# Substitutions in a minibinder against a dioxygenase beta subunit

The target was a bacterial aromatic-ring-hydroxylating dioxygenase subunit beta.

Target sequence: MSAVPDFATWQALTEVVLDEAACLDEQRWDDWLDHYTEDAVLWAPAWDAEHRLTDDPHNAVSLFYIEGRPALSDRAWRWSRGDSPASQPLPRTSHLIGSLRVLACDDTTAEVGSRWHTQVYRARRTWSYAGSYRHALRLDAGRWRIAGKTIVVTNDLLDTTLDLYHV

Starting binder: RRFRIEIIGERDGSILLIEVTDEDDERGSTLVHRITARRDGTVSYEIPYLKGRFRVSDLSRDDRREIVRLRREFLRRQ

All structures and binding effects described here were computed, and none was measured.

## Mutant 1: Ser57Lys and Arg72Tyr

In the starting binder, the first baseline, loop residue Ser57 rested against target Asp48, and helix residue Arg72 hydrogen-bonded to target Asn59. The mutant was expected to be a much weaker binder and was dropped. It had no reliable placement on the target. Either larger side chain may have crowded its site.

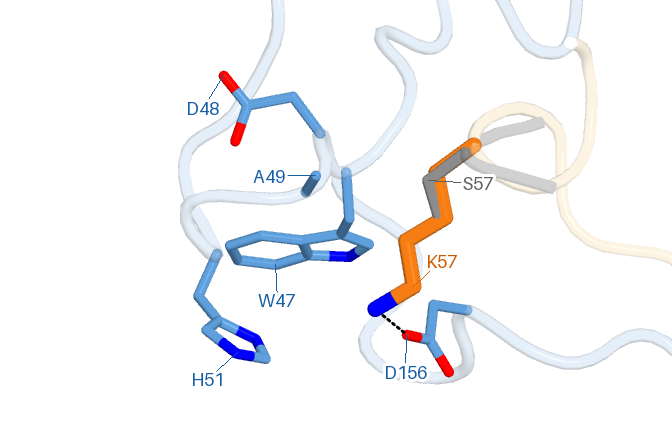
Ser57Lys near target Trp47, Asp48 and Ala49, with the old side chain gray, the new one orange and target residues blue. Only one of the repeated predictions is pictured each time, with dashes for its possible hydrogen bonds; a bond that most other predictions lack is treated as absent in the text.

## Mutant 2: Ile5Val and Thr42Val

Ile5, in the binder's first strand, had no consistent target contact, while Thr42, in the fourth, touched target Ala71. This pair came out ahead in the prediction and became the baseline. Val5 also lacked a steady partner, Val42 only grazed target Glu67, and binder Glu46 lost its salt bridge to target Arg75. These contacts did not explain the gain.

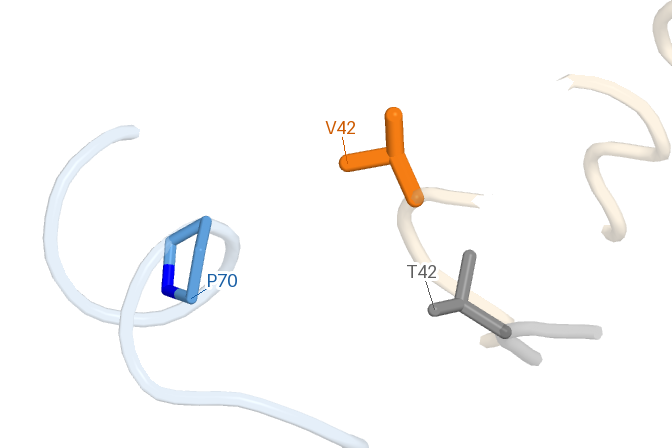
Thr42Val near target Pro70, with the old binder overlaid on the new pose.

## Mutant 3: Val56Phe and Arg71Lys

Binder loop residue Val56 sat against target Ala46 and Val61, and helix residue Arg71 hydrogen-bonded to the backbone of target Pro57 and Ala60. The substitutions were predicted to impair binding severely and were discarded. No dependable complex emerged. Phenylalanine may have been too bulky, or lysine unable to bridge backbone groups as arginine's branched tip can.

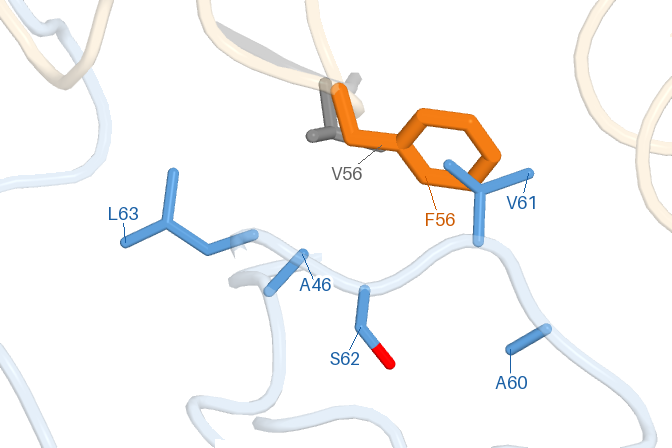
Val56Phe overlaid on the earlier pose, near target Ala46, Val61 and Leu63.

## Mutant 4: Arg55Leu

Arg55, in a binder loop, lay against target Asp156 and Leu157 and formed a salt bridge with the aspartate. Leucine was expected to enhance affinity greatly, and this mutant became the baseline.

Leu55 kept both neighbors without the salt bridge, and the binder shifted. Its Val43 gained backbone pairing with target Glu67, while its His33 lost a hydrogen bond to target Ser62. A nonpolar partner probably suited target Leu157 better, and the new seating may have improved strand pairing.

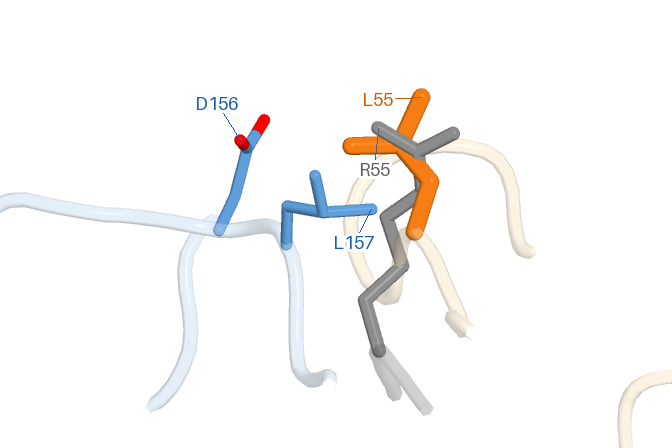
Arg55Leu beside target Asp156 and Leu157.

## Mutant 5: Ser44Met and Val56Lys

Ser44, in the binder's fourth strand, touched target Ile66. Binder Val56 now lay against target Asp156 and Leu158, pairing its backbone with the former. The mutant fell far behind in the prediction and was set aside. Its position on the target was uncertain. Placing a charge beside target Leu158 was a plausible cause, though the methionine could also have contributed.

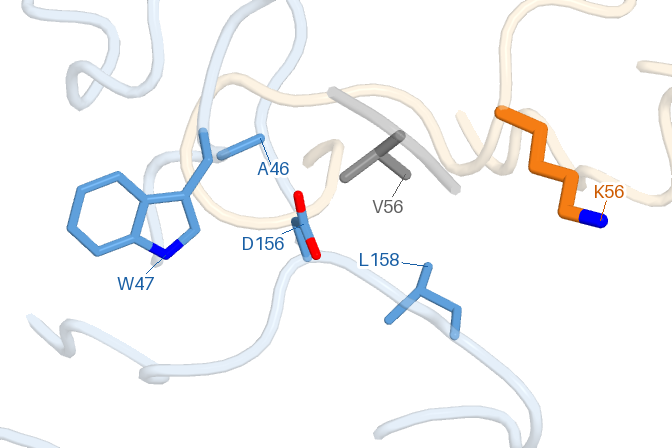
Val56Lys overlaid on the earlier pose, near target Ala46, Asp156 and Leu158.

## Mutant 6: Val43Met and Tyr45Gln

Along the binder's fourth strand, Val43 and Tyr45 paired with the backbones of target Glu67 and Tyr65, respectively. Both leaned on Tyr65, and Tyr45 also touched and hydrogen-bonded to target His58. The changes were expected to reduce affinity, so the baseline stayed.

Backbone pairing survived, but Gln45 lay against target Ser62 and gave up the ring's contacts. Lost aromatic packing was the likelier cost, although Val43Met was not tested separately.

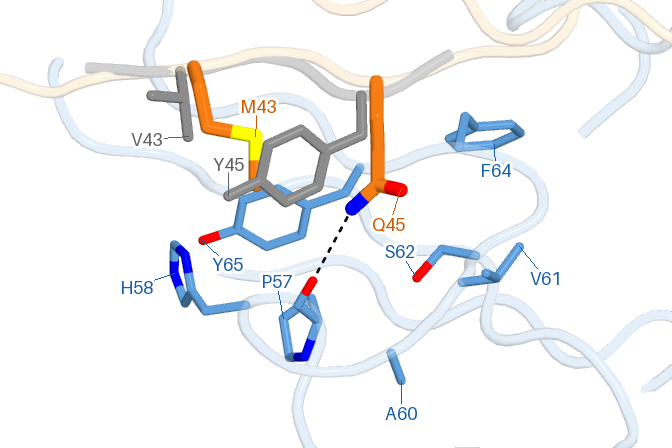
Tyr45Gln and Val43Met near target His58, Ser62 and Tyr65.

## Mutant 7: Leu50Arg and Arg64Gln

Leu50, in the binder's fifth strand, contacted target Leu158, Asp159 and Thr160, and helix residue Arg64 touched target Asp48. Predicted binding was essentially unchanged, and neither substitution was kept. Arg50 touched target Leu158 and hydrogen-bonded to its backbone, and Gln64 did likewise with target Val61. Gains and losses across the interface may have balanced.

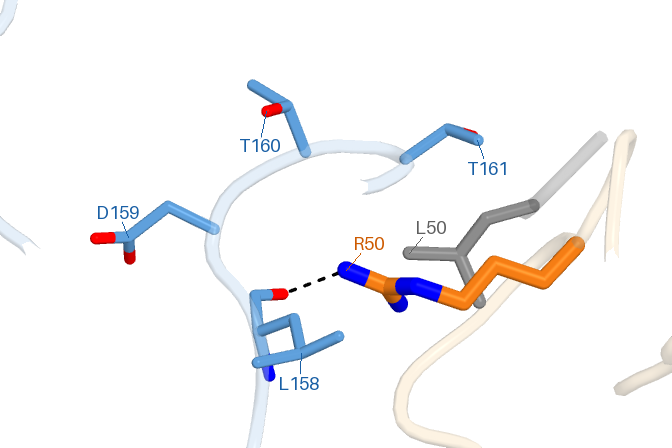
Leu50Arg beside target Leu158, Asp159, Thr160 and Thr161.

## Mutant 8: Arg53Val and Val56Tyr

In the binder loop, Arg53 lay along target Leu157 and Asp159, and Val56 against target Asp156 and Leu158. A far weaker binder was expected, and the baseline held. The mutant found no convincing docking position. As with phenylalanine, a ring at position 56 may not have fitted, but neither aromatic was tried alone.

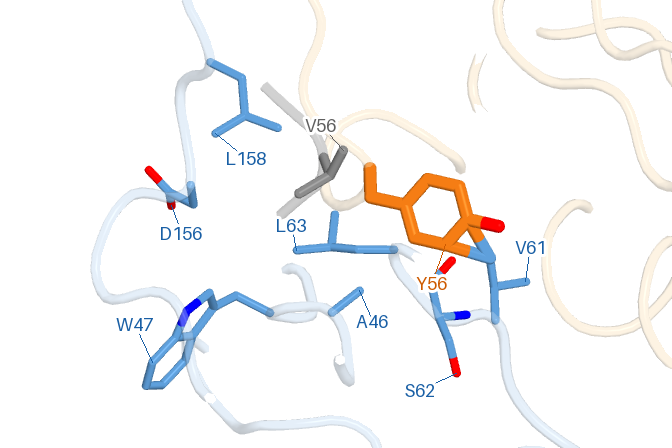
Val56Tyr among target Ala46, Val61, Asp156 and Leu158.

## Mutant 9: Arg72Gln

Arg72 reached from the binder helix to hydrogen-bond with target Asn59. Glutamine came out about level in the prediction and was not adopted. It bonded to the backbone of target His58 instead, suggesting that a neutral polar side chain could serve here.

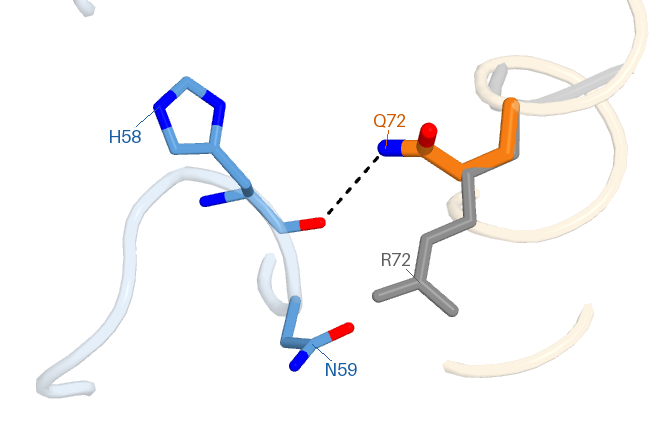
Arg72Gln beside target His58 and Asn59.

## Mutant 10: Ile67Arg

Ile67, on the binder helix, made a hydrophobic contact with target Val61. Arginine was predicted to impair binding heavily and was rejected. No well-defined bound arrangement remained, probably because a long, charged side chain suited this nonpolar spot poorly.

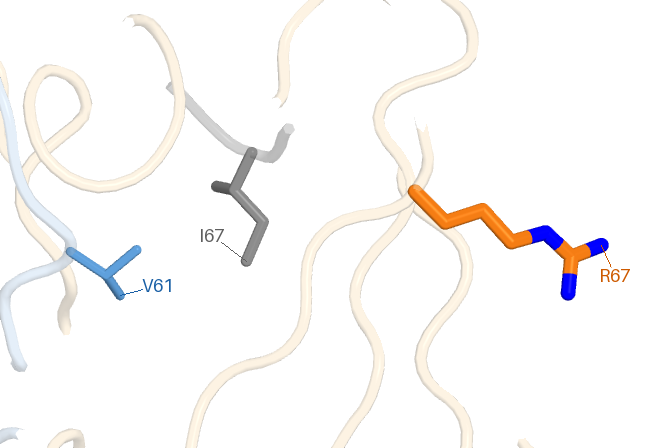
Ile67Arg overlaid on the earlier pose, next to target Val61.

## Mutant 11: Val56Ala

Binder Val56 nestled against target Asp156 and Leu158. Trimming it was expected to reduce affinity sharply, so valine stayed. Ala56 only brushed target Ala46 and Trp47, and the backbone bond to Asp156 disappeared. Alanine was probably too small to fill the site. Together with the larger replacements, this suggested a preference for a nonpolar residue of about valine's size.

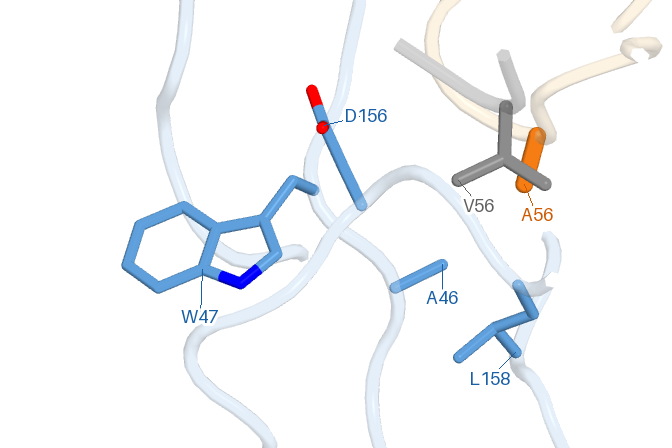
Val56Ala near target Ala46, Trp47, Asp156 and Leu158.

## Mutant 12: Leu55Ser

Binder Leu55 covered target Asp156 and Leu157. Serine came out far behind in the prediction and was not retained. It still touched Leu157 and added a hydrogen bond to the Asp156 backbone. As with the original arginine, a polar interaction seemed to be worth less here than leucine's hydrophobic surface.

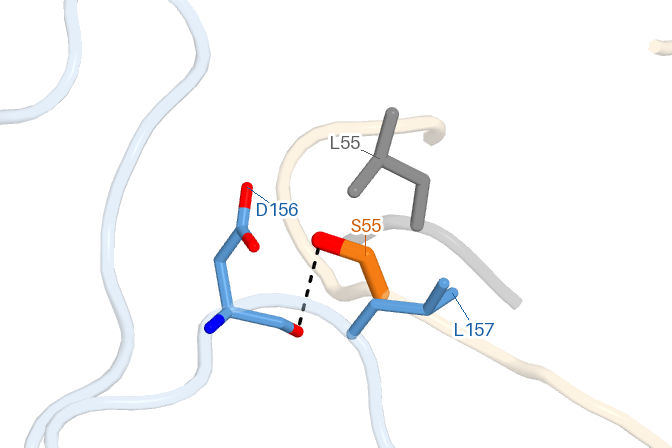
Leu55Ser beside target Asp156 and Leu157.

## Mutant 13: Ile47Lys and Arg71Lys

Binder loop residue Ile47 touched target Leu63, while Arg71 hydrogen-bonded to the target backbone at Pro57, His58 and Ala60. The lysines were predicted to impair binding greatly and were dropped. The complex could not be modelled with confidence. Arg71Lys, shared with mutant 3, was again suspect, but a charge against target Leu63 could equally have been responsible.

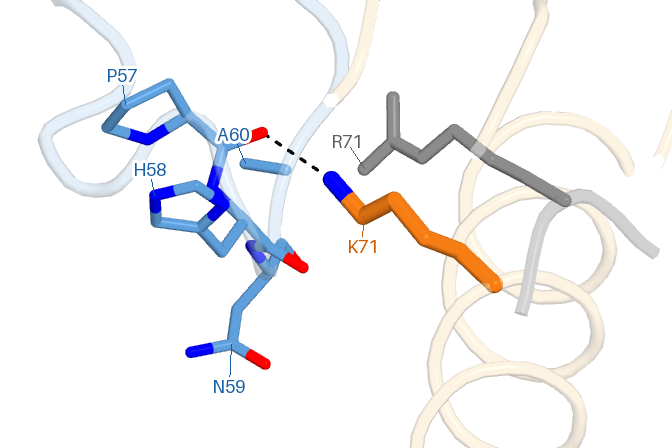
Arg71Lys near target Pro57, His58, Asn59 and Ala60.

## Mutant 14: Tyr45Thr and Arg53Pro

Binder Tyr45 rested on target His58 and Tyr65, and binder Arg53 on target Leu157 and Asp159. This mutant was expected to be a weaker binder, leaving the baseline in place. Thr45 retained only the backbone pairing, and Pro53 only the Leu157 contact. The echo of mutant 6 pointed to the missing ring, although proline may also have strained the loop.

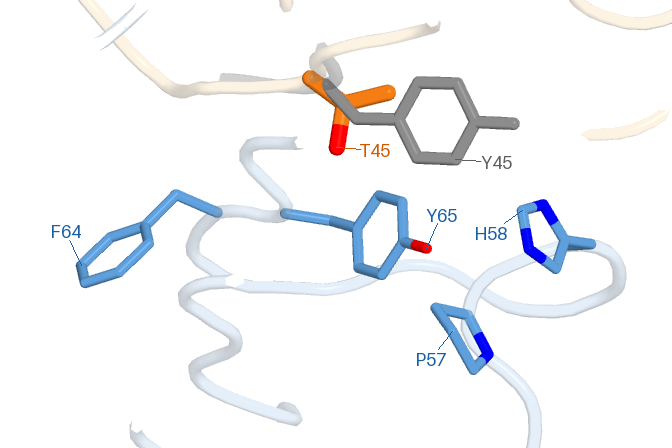
Tyr45Thr near target His58, Phe64 and Tyr65.

## Mutant 15: Leu55Ile and Leu59Val

Of these binder loop residues, Leu55 met target Asp156 and Leu157, while Leu59 scarcely reached target Ala49. The prediction put the pair far behind, and it was discarded. No trustworthy binding mode was found. Isoleucine's branching near the backbone may have disturbed the loop, or Leu59 may have supported the binder's own fold.

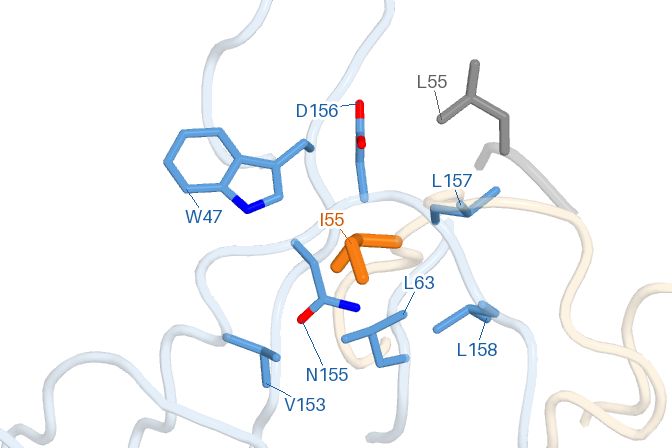
Leu55Ile overlaid on the earlier pose, near target Asp156, Leu157 and Leu158.

## Mutant 16: His33Phe and Val42Thr

His33, in the binder's third strand, no longer had a steady target partner. Binder Val42, here returned to threonine, touched target Glu67. Together the substitutions were predicted to improve binding, and both were kept.

Thr42 maintained its contact, while Phe33 and binder Arg64 both reached target Val61. Better burial of that valine was a plausible reason, although neither substitution was isolated.

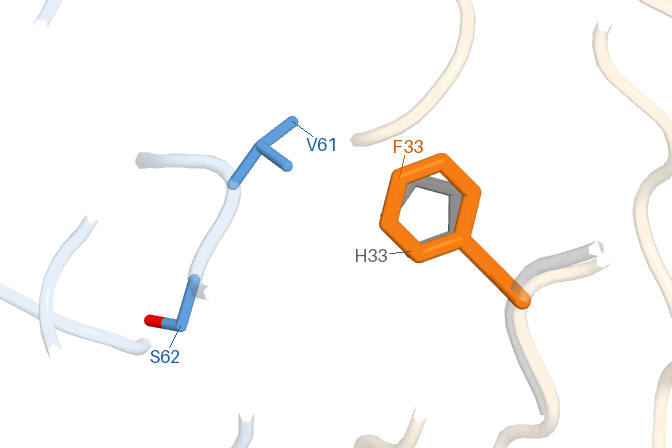
His33Phe beside target Val61 and Ser62.

## The final design and what the target wants

Mutant 16 was the best overall and was expected to be a far stronger binder than the start, with a confidently modelled interface. It carried Ile5Val, His33Phe and Arg55Leu.

Final binder: RRFRVEIIGERDGSILLIEVTDEDDERGSTLVFRITARRDGTVSYEIPYLKGRFLVSDLSRDDRREIVRLRREFLRRQ

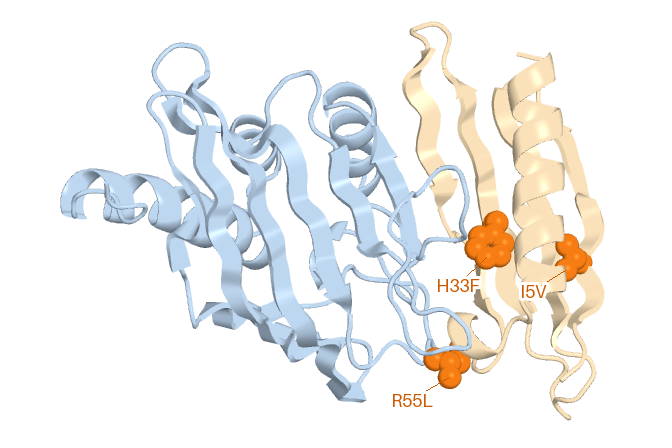
The final complex, with the target pale blue, the binder pale orange and side chains differing from the start as orange spheres.

The predictions favored well-fitted nonpolar side chains on the binder. The clearest cases were Leu55 against target Leu157, Val56 (finally against target Ala46) and Ile67 against target Val61. Paired substitutions gave more tentative support to Phe33 beside target Val61, Ile47 on target Leu63, Tyr45 against target His58 and Tyr65, and Arg71 bonding to the target's loop backbone. The favored pose also paired the binder's fourth strand with target Tyr65 and Glu67.

Binder positions 50, 64 and 72 accepted some polar replacements. The predictions argued against arginine or serine at 55, a charge at 67, and shrinking position 56, and less directly against a ring or charge there. An extra hydrogen bond or salt bridge at position 55 did not make up for the absence of leucine.